# Changing a nanobody at the surface of Veg

The target is Veg, a small protein from bacteria of the Terrabacteria group. Its site lies where a helix meets strands, offering hydrophobic side chains, acidic groups and exposed backbone.

Target sequence: MNISDIRDEIKSLVNKEIMLKVSGSRAKTTMMKGIVNEVYSNIFTVLVDGVNKSFTYADVAIGDVCIYHM

Starting nanobody (VHH): QVQLQESGGGLVQAGGSLRLSCAASGRDVDKYTYGWFRQAPGKEREFVAAISPIGSRTKYVDSVKGRFTISRDNSKNTVYLEMNSLKPEDTAVYYCGATKILLLHQVTPSSIDYWGQGTQVTVSS

Numbering runs sequentially along each chain, without an antibody scheme. Every structure here is computed, and every gain or loss is an estimate rather than a measurement.

The binder's CDR3, including positions 100–106, reaches between the target's helix, around E9, and its strand, around I67. Binder positions 31 (CDR1) and 54–57 (CDR2) flank it. Each round changes the reference, the best design so far.

## Round 1: I54→S + G55→E

Problem: Neither CDR2 residue touches the target steadily. What does making both polar do?

Solution: The pair is predicted to strengthen binding and becomes the reference. Neither new residue makes steady contact, so the contacts leave the gain unexplained.

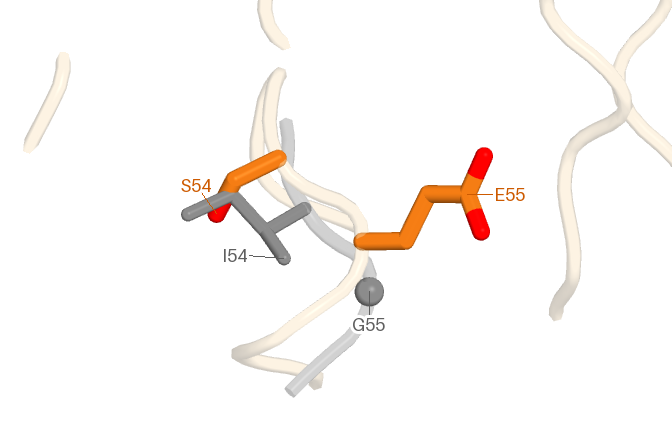
I54→S + G55→E, with no target residue near enough to draw; close-ups show old side chains gray, new ones orange and target residues blue. Dashes in these pictures mark polar contacts in a single prediction; the text goes by what most predictions agree on, which may be fewer bonds.

## Round 2: L102→A + L103→A

Problem: Binder L102 contacts target L13, I67, Y68 and H69; binder L103 contacts target E9, I10 and I67. How do alanines compare?

Solution: The modelled interface deteriorates sharply, so the reference stays. A102 keeps the backbone hydrogen bond to target I67 but loses target L13, while A103 only grazes the surface. Methyl groups probably leave hydrophobic space unfilled.

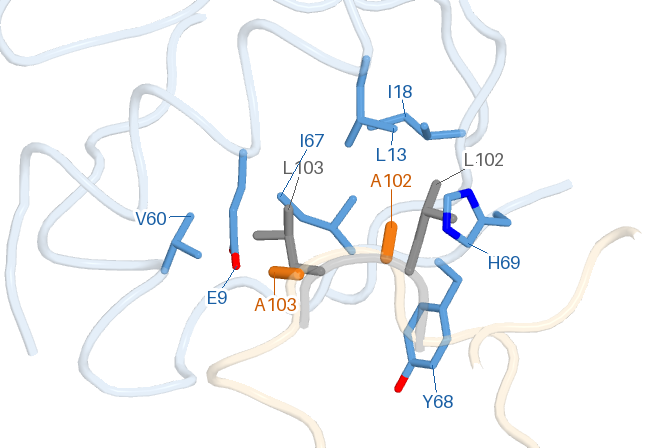
L102→A + L103→A beside target E9, L13 and I67.

## Round 3: K31→R + Q106→P

Problem: Binder K31 rests against target H69, and binder Q106 hydrogen-bonds to the backbone of target V60, V65 and I67. What follows with arginine and proline?

Solution: The pair is predicted to weaken binding greatly and is dropped. No reliable pose emerges. Proline lacks glutamine's side-chain amide and restricts the backbone, a plausible cause, though arginine may contribute.

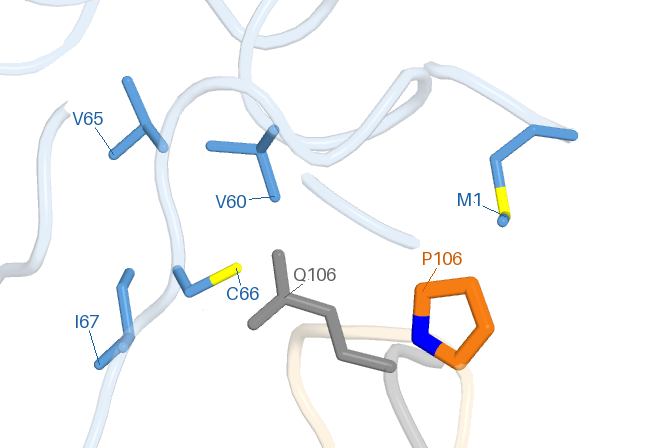
Q106→P, overlaid on the reference pose, near target V60, V65 and I67.

## Round 4: L103→V + L104→Y

Problem: Binder L103 spans target E9, I10 and I67; binder L104 touches target E9 and bonds to it through its backbone. How do valine and tyrosine fare?

Solution: The modelled interaction gets much weaker, and both leucines stay. V103 touches only target V60 and I67, Y104 has no steady partner, and binder H105 loses its backbone bond to target E9. The loop seems to lose its hold on the helix.

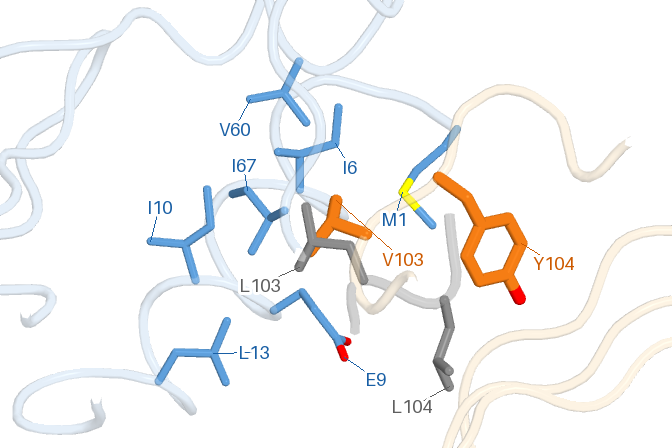
L103→V + L104→Y near target E9, I10, V60 and I67.

## Round 5: K100→L + L104→T

Problem: Binder K100 bonds backbone to backbone with target H69, while binder L104 lies against target E9. What do leucine and threonine bring?

Solution: The modelled interface improves, making this the reference. Both backbone bonds survive, T104 adds a hydrogen bond to target E9, and binder Q106 gains contact with target V60. A hydroxyl suits a carboxylate, although L100 may share the credit.

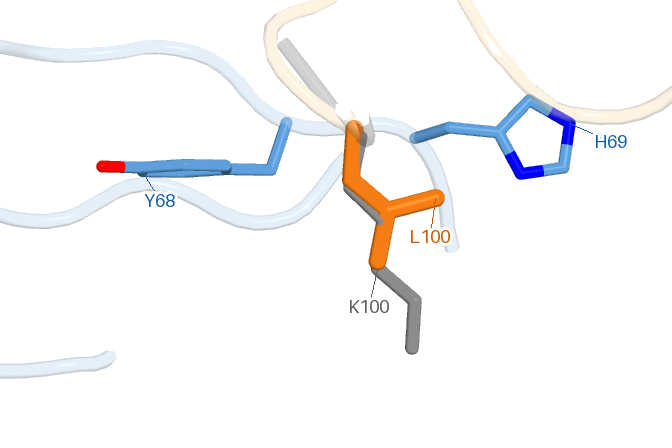
K100→L beside target Y68 and H69.

## Round 6: L100→V + H105→R

Problem: Binder L100 holds the backbone of target H69; binder H105 touches target D5 and I6 and hydrogen-bonds to target E9. What happens with valine and arginine?

Solution: These changes are predicted to diminish binding severely and are discarded. The binder cannot be placed confidently. Despite nearby acids, arginine may fit histidine's space poorly, or branched valine may disturb the loop.

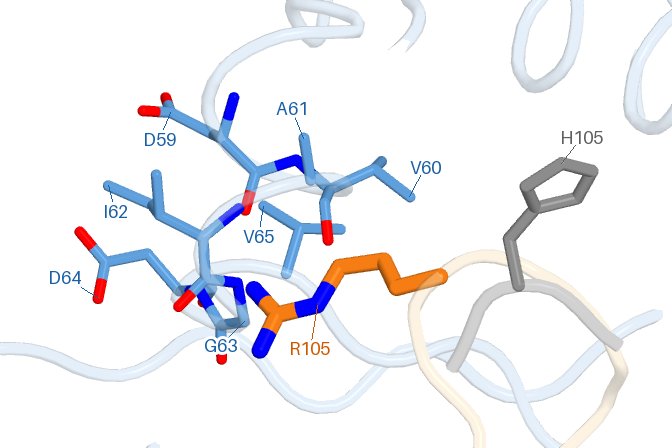
H105→R, overlaid on the reference pose, near target D59, V60 and D64.

## Round 7: L102→I + L103→G

Problem: These binder leucines together cover target I10, L13 and I67. What is the effect of isoleucine and glycine?

Solution: The reference stands, as the modelled interaction gets far weaker. No dependable pose is found. Glycine removes a side chain and isoleucine branches nearer the backbone, so both could spoil the packing.

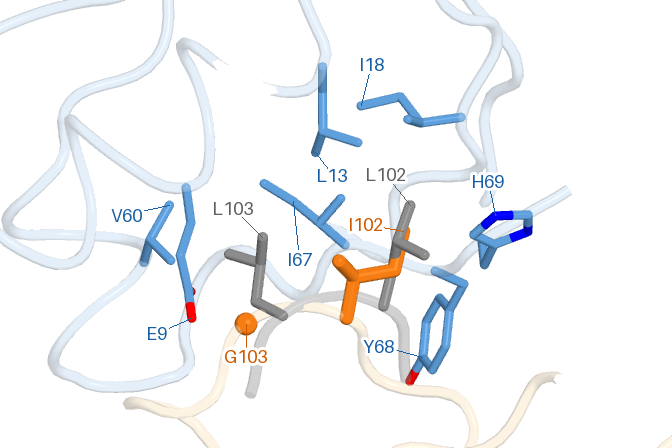
L102→I + L103→G with target E9, L13 and I67.

## Round 8: I101→G + L103→I

Problem: Binder I101 leans on target Y68, and binder L103 reaches target E9, I10 and I67. How does the loop respond to glycine and isoleucine?

Solution: The modelled interface deteriorates markedly; neither change is kept. The pose shifts, G101 merely brushes the strand, and I103 contacts only target E9. Binder R57 also loses its salt bridge to target E9. Reduced hydrophobic anchoring may let the binder slide.

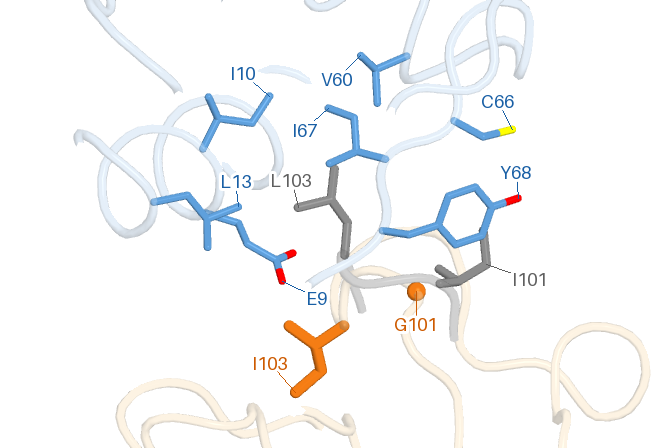
I101→G + L103→I near target E9, I10, I67 and Y68.

## Round 9: K31→Y + L100→P

Problem: Binder K31 touches target H69, whose backbone bonds to binder L100. What do tyrosine and proline do here?

Solution: They are predicted to weaken binding and are set aside. Both interactions persist, and P100 adds contact with target Y68, so the contacts offer no clear explanation.

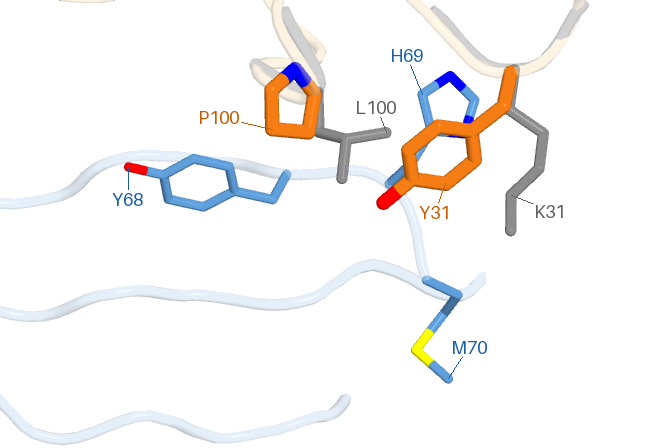
K31→Y + L100→P beside target Y68, H69 and M70.

## Round 10: I101→F + L103→I

Problem: Binder I101 meets target Y68, and binder L103 bridges target E9, I10 and I67. Where do phenylalanine and isoleucine lead?

Solution: The modelled interaction gets much weaker, leaving the reference in place. F101 adds target C66, but I103 again misses target I10 and I67. That repeated loss suggests leucine's shape matters, though isoleucine is never tested alone.

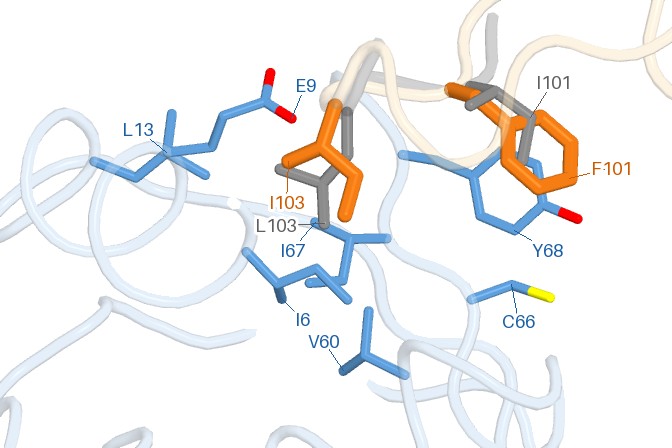
I101→F + L103→I near target E9, C66, I67 and Y68.

## Round 11: S54→I + R57→K

Problem: Binder S54 has no steady contact; binder R57 forms a salt bridge with target E9 and a hydrogen bond with target S12. How do isoleucine and lysine compare?

Solution: The pair is predicted to boost binding and becomes the reference. I54, without a partner in the starting design, now sits against target S12, L13 and K16, and binder E55 touches target S12. K57 only rests on target E9. The added packing plausibly outweighs the lost polar bonds.

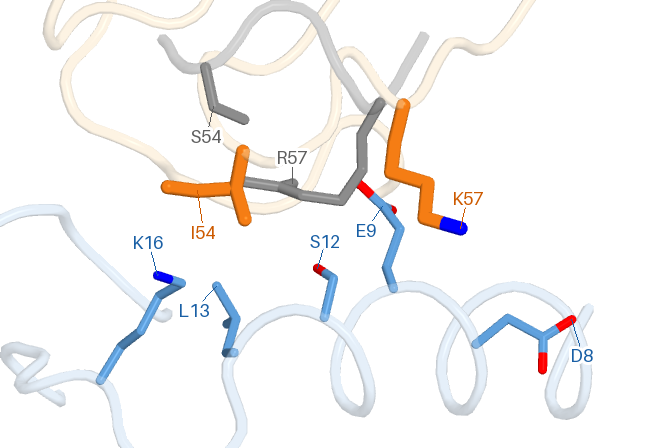
S54→I + R57→K beside target E9, S12, L13 and K16.

## Round 12: E55→D + L100→F

Problem: Binder E55 touches target S12, and binder L100 bonds to the backbone of target H69. What comes of a shorter acid and an aromatic ring?

Solution: The modelled interface deteriorates, so the reference holds. The contacts are unchanged and do not reveal why.

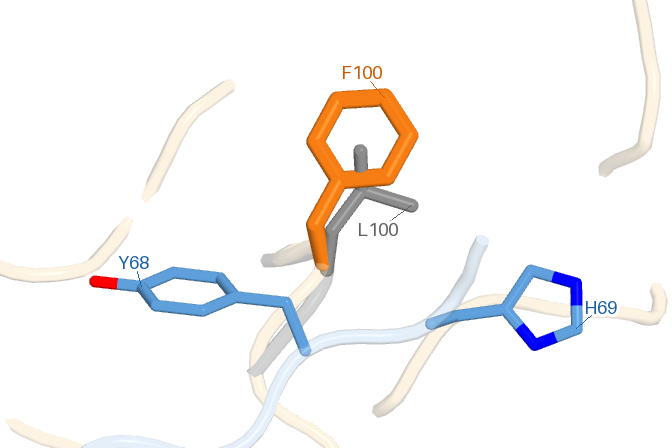
L100→F next to target Y68 and H69.

## Round 13: T104→A + H105→K

Problem: Both binder residues hydrogen-bond to target E9, and H105 also covers target D5 and I6. How do alanine and lysine perform?

Solution: They are predicted to diminish binding greatly and are not retained. The pose is unresolved. Losing both hydroxyl and ring probably loosens the hold on the helix, despite lysine's complementary charge.

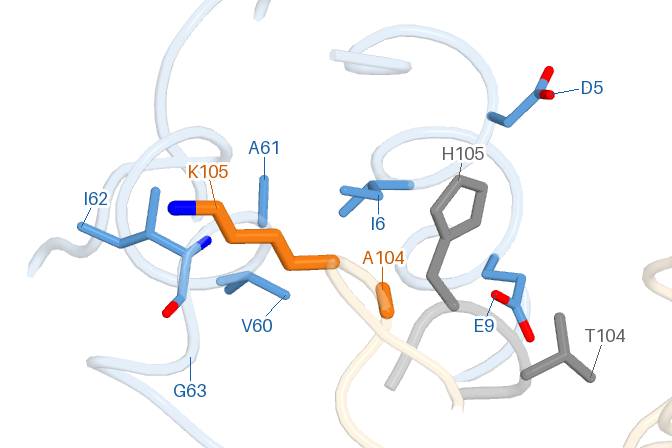
T104→A + H105→K, overlaid on the reference pose, near target D5, I6 and E9.

## Round 14: K57→L + L103→S

Problem: Binder K57 touches target E9; binder L103 contacts target E9, I10 and I67. What results from leucine and serine?

Solution: The modelled interaction gets far weaker, and the pair is dropped. L57 still touches target E9. S103 hydrogen-bonds to that glutamate but loses both target isoleucines, suggesting that a polar bond cannot replace this packing.

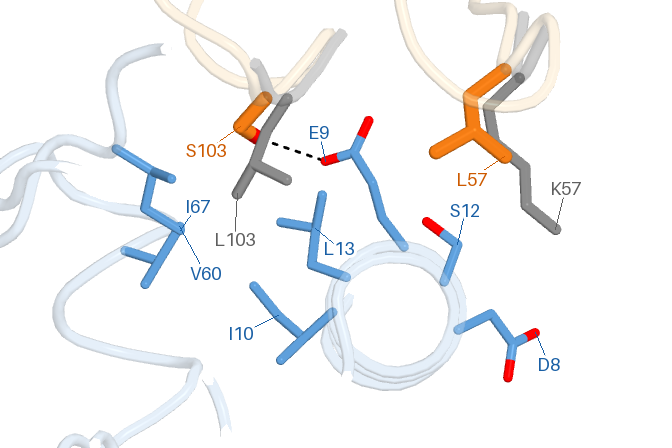
K57→L + L103→S near target E9, I10 and I67.

## Round 15: L100→S + T104→G

Problem: Binder L100 bonds to the backbone of target H69, while binder T104 touches and bonds to target E9. What do smaller residues do?

Solution: The reference remains, because the modelled interface deteriorates steeply. S100 keeps its bond and adds contact with target H69, but G104 retains only the backbone bond to target E9. Lost side-chain contact and extra flexibility may both contribute.

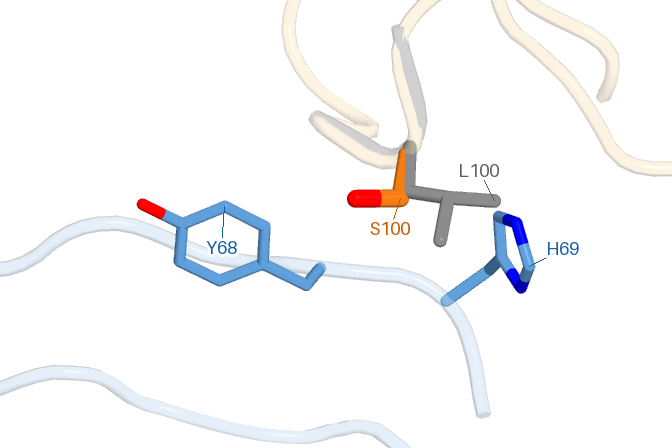
L100→S alongside target Y68 and H69.

## Round 16: K57→H + I101→W

Problem: Binder K57 meets target E9, and binder I101 meets target Y68. How are two rings received?

Solution: The pair is predicted to weaken binding substantially and is discarded. Both contacts persist and W101 adds target C66, but binder H105 loses target D5 and binder Q106 loses packing against target V60. The bulk may displace CDR3.

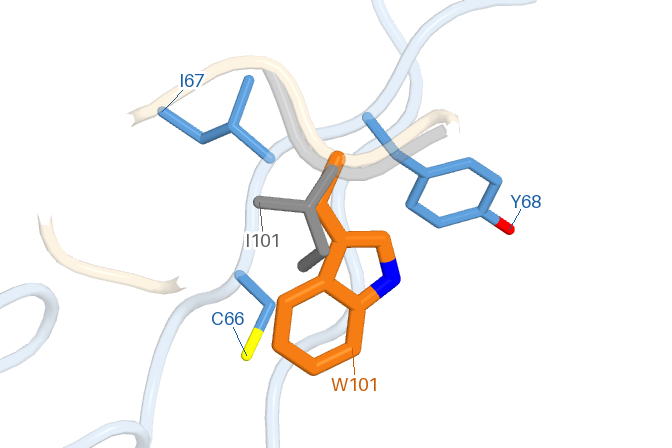
I101→W beside target C66, I67 and Y68.

## Round 17: E55→H + T104→R

Problem: Binder E55 lies against target S12, and binder T104 hydrogen-bonds to target E9. What happens with histidine and arginine?

Solution: The modelled interaction gets much weaker; the reference is kept. No trustworthy pose appears. Arginine could pair with glutamate but may be too long here, and histidine's share is unknown.

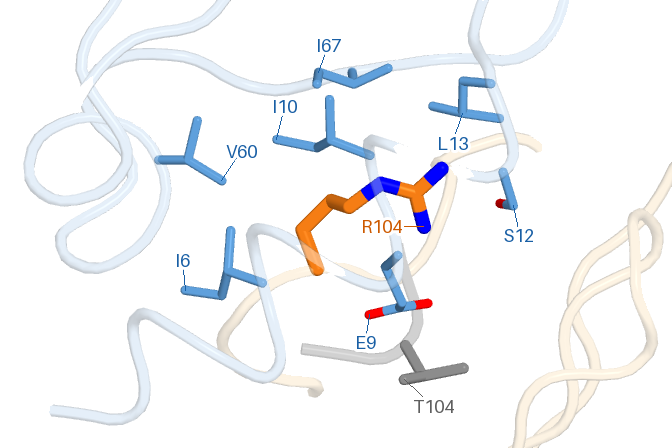
T104→R, overlaid on the reference pose, near target I6, E9 and I10.

## Round 18: K31→A + L102→F

Problem: Binder K31 touches target H69; binder L102 contacts target L13, I67, Y68 and H69. How do alanine and phenylalanine fare?

Solution: They are predicted to diminish binding sharply and are dropped. These contacts all survive, and F102 also reaches target I18, so the contacts do not account for the decline.

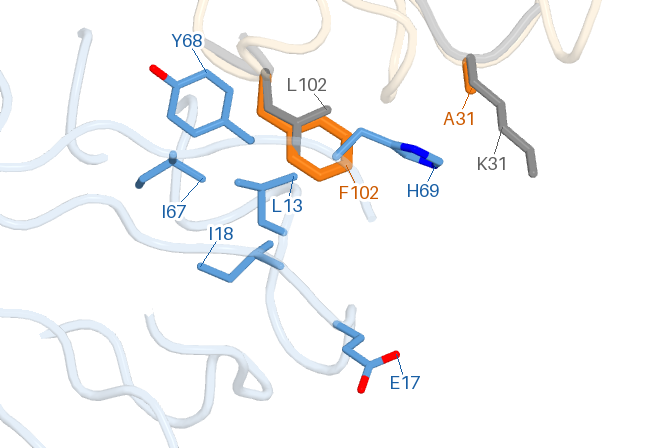
K31→A + L102→F near target L13, I18, I67 and H69.

## What the predictions favor

The best design comes from round 11 and carries G55→E + R57→K + K100→L + L104→T, with position 54 back to isoleucine. Its interface is confidently modelled, and its predicted binding is much stronger than the start's.

Final sequence: QVQLQESGGGLVQAGGSLRLSCAASGRDVDKYTYGWFRQAPGKEREFVAAISPIESKTKYVDSVKGRFTISRDNSKNTVYLEMNSLKPEDTAVYYCGATLILLTHQVTPSSIDYWGQGTQVTVSS

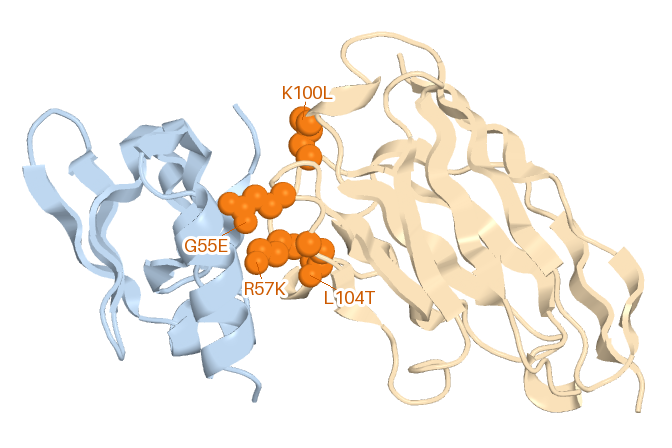
The final complex, with the target pale blue, the binder pale orange and side chains differing from the start as orange spheres.

Because changes come in pairs, individual preferences remain inferences. The predictions favor leucines at binder 102 and 103, covering target I10, L13 and I67, with isoleucine at 101 against target Y68. Binder 100 and 102 supply backbone bonds to target H69 and I67, and leucine accompanies the best result at 100.

On the polar side, they favor a compact hydroxyl at binder 104 for target E9, histidine at 105 against target D5 and I6, and glutamine at 106 for exposed target backbone. Binder I54, E55 and K57 extend contact along the helix, while binder K31 meets target H69.

They disfavor shrinking or rebranching the central leucines, aromatic rings at binder 101 or 102, long positive side chains at 104 or 105, and proline at 106.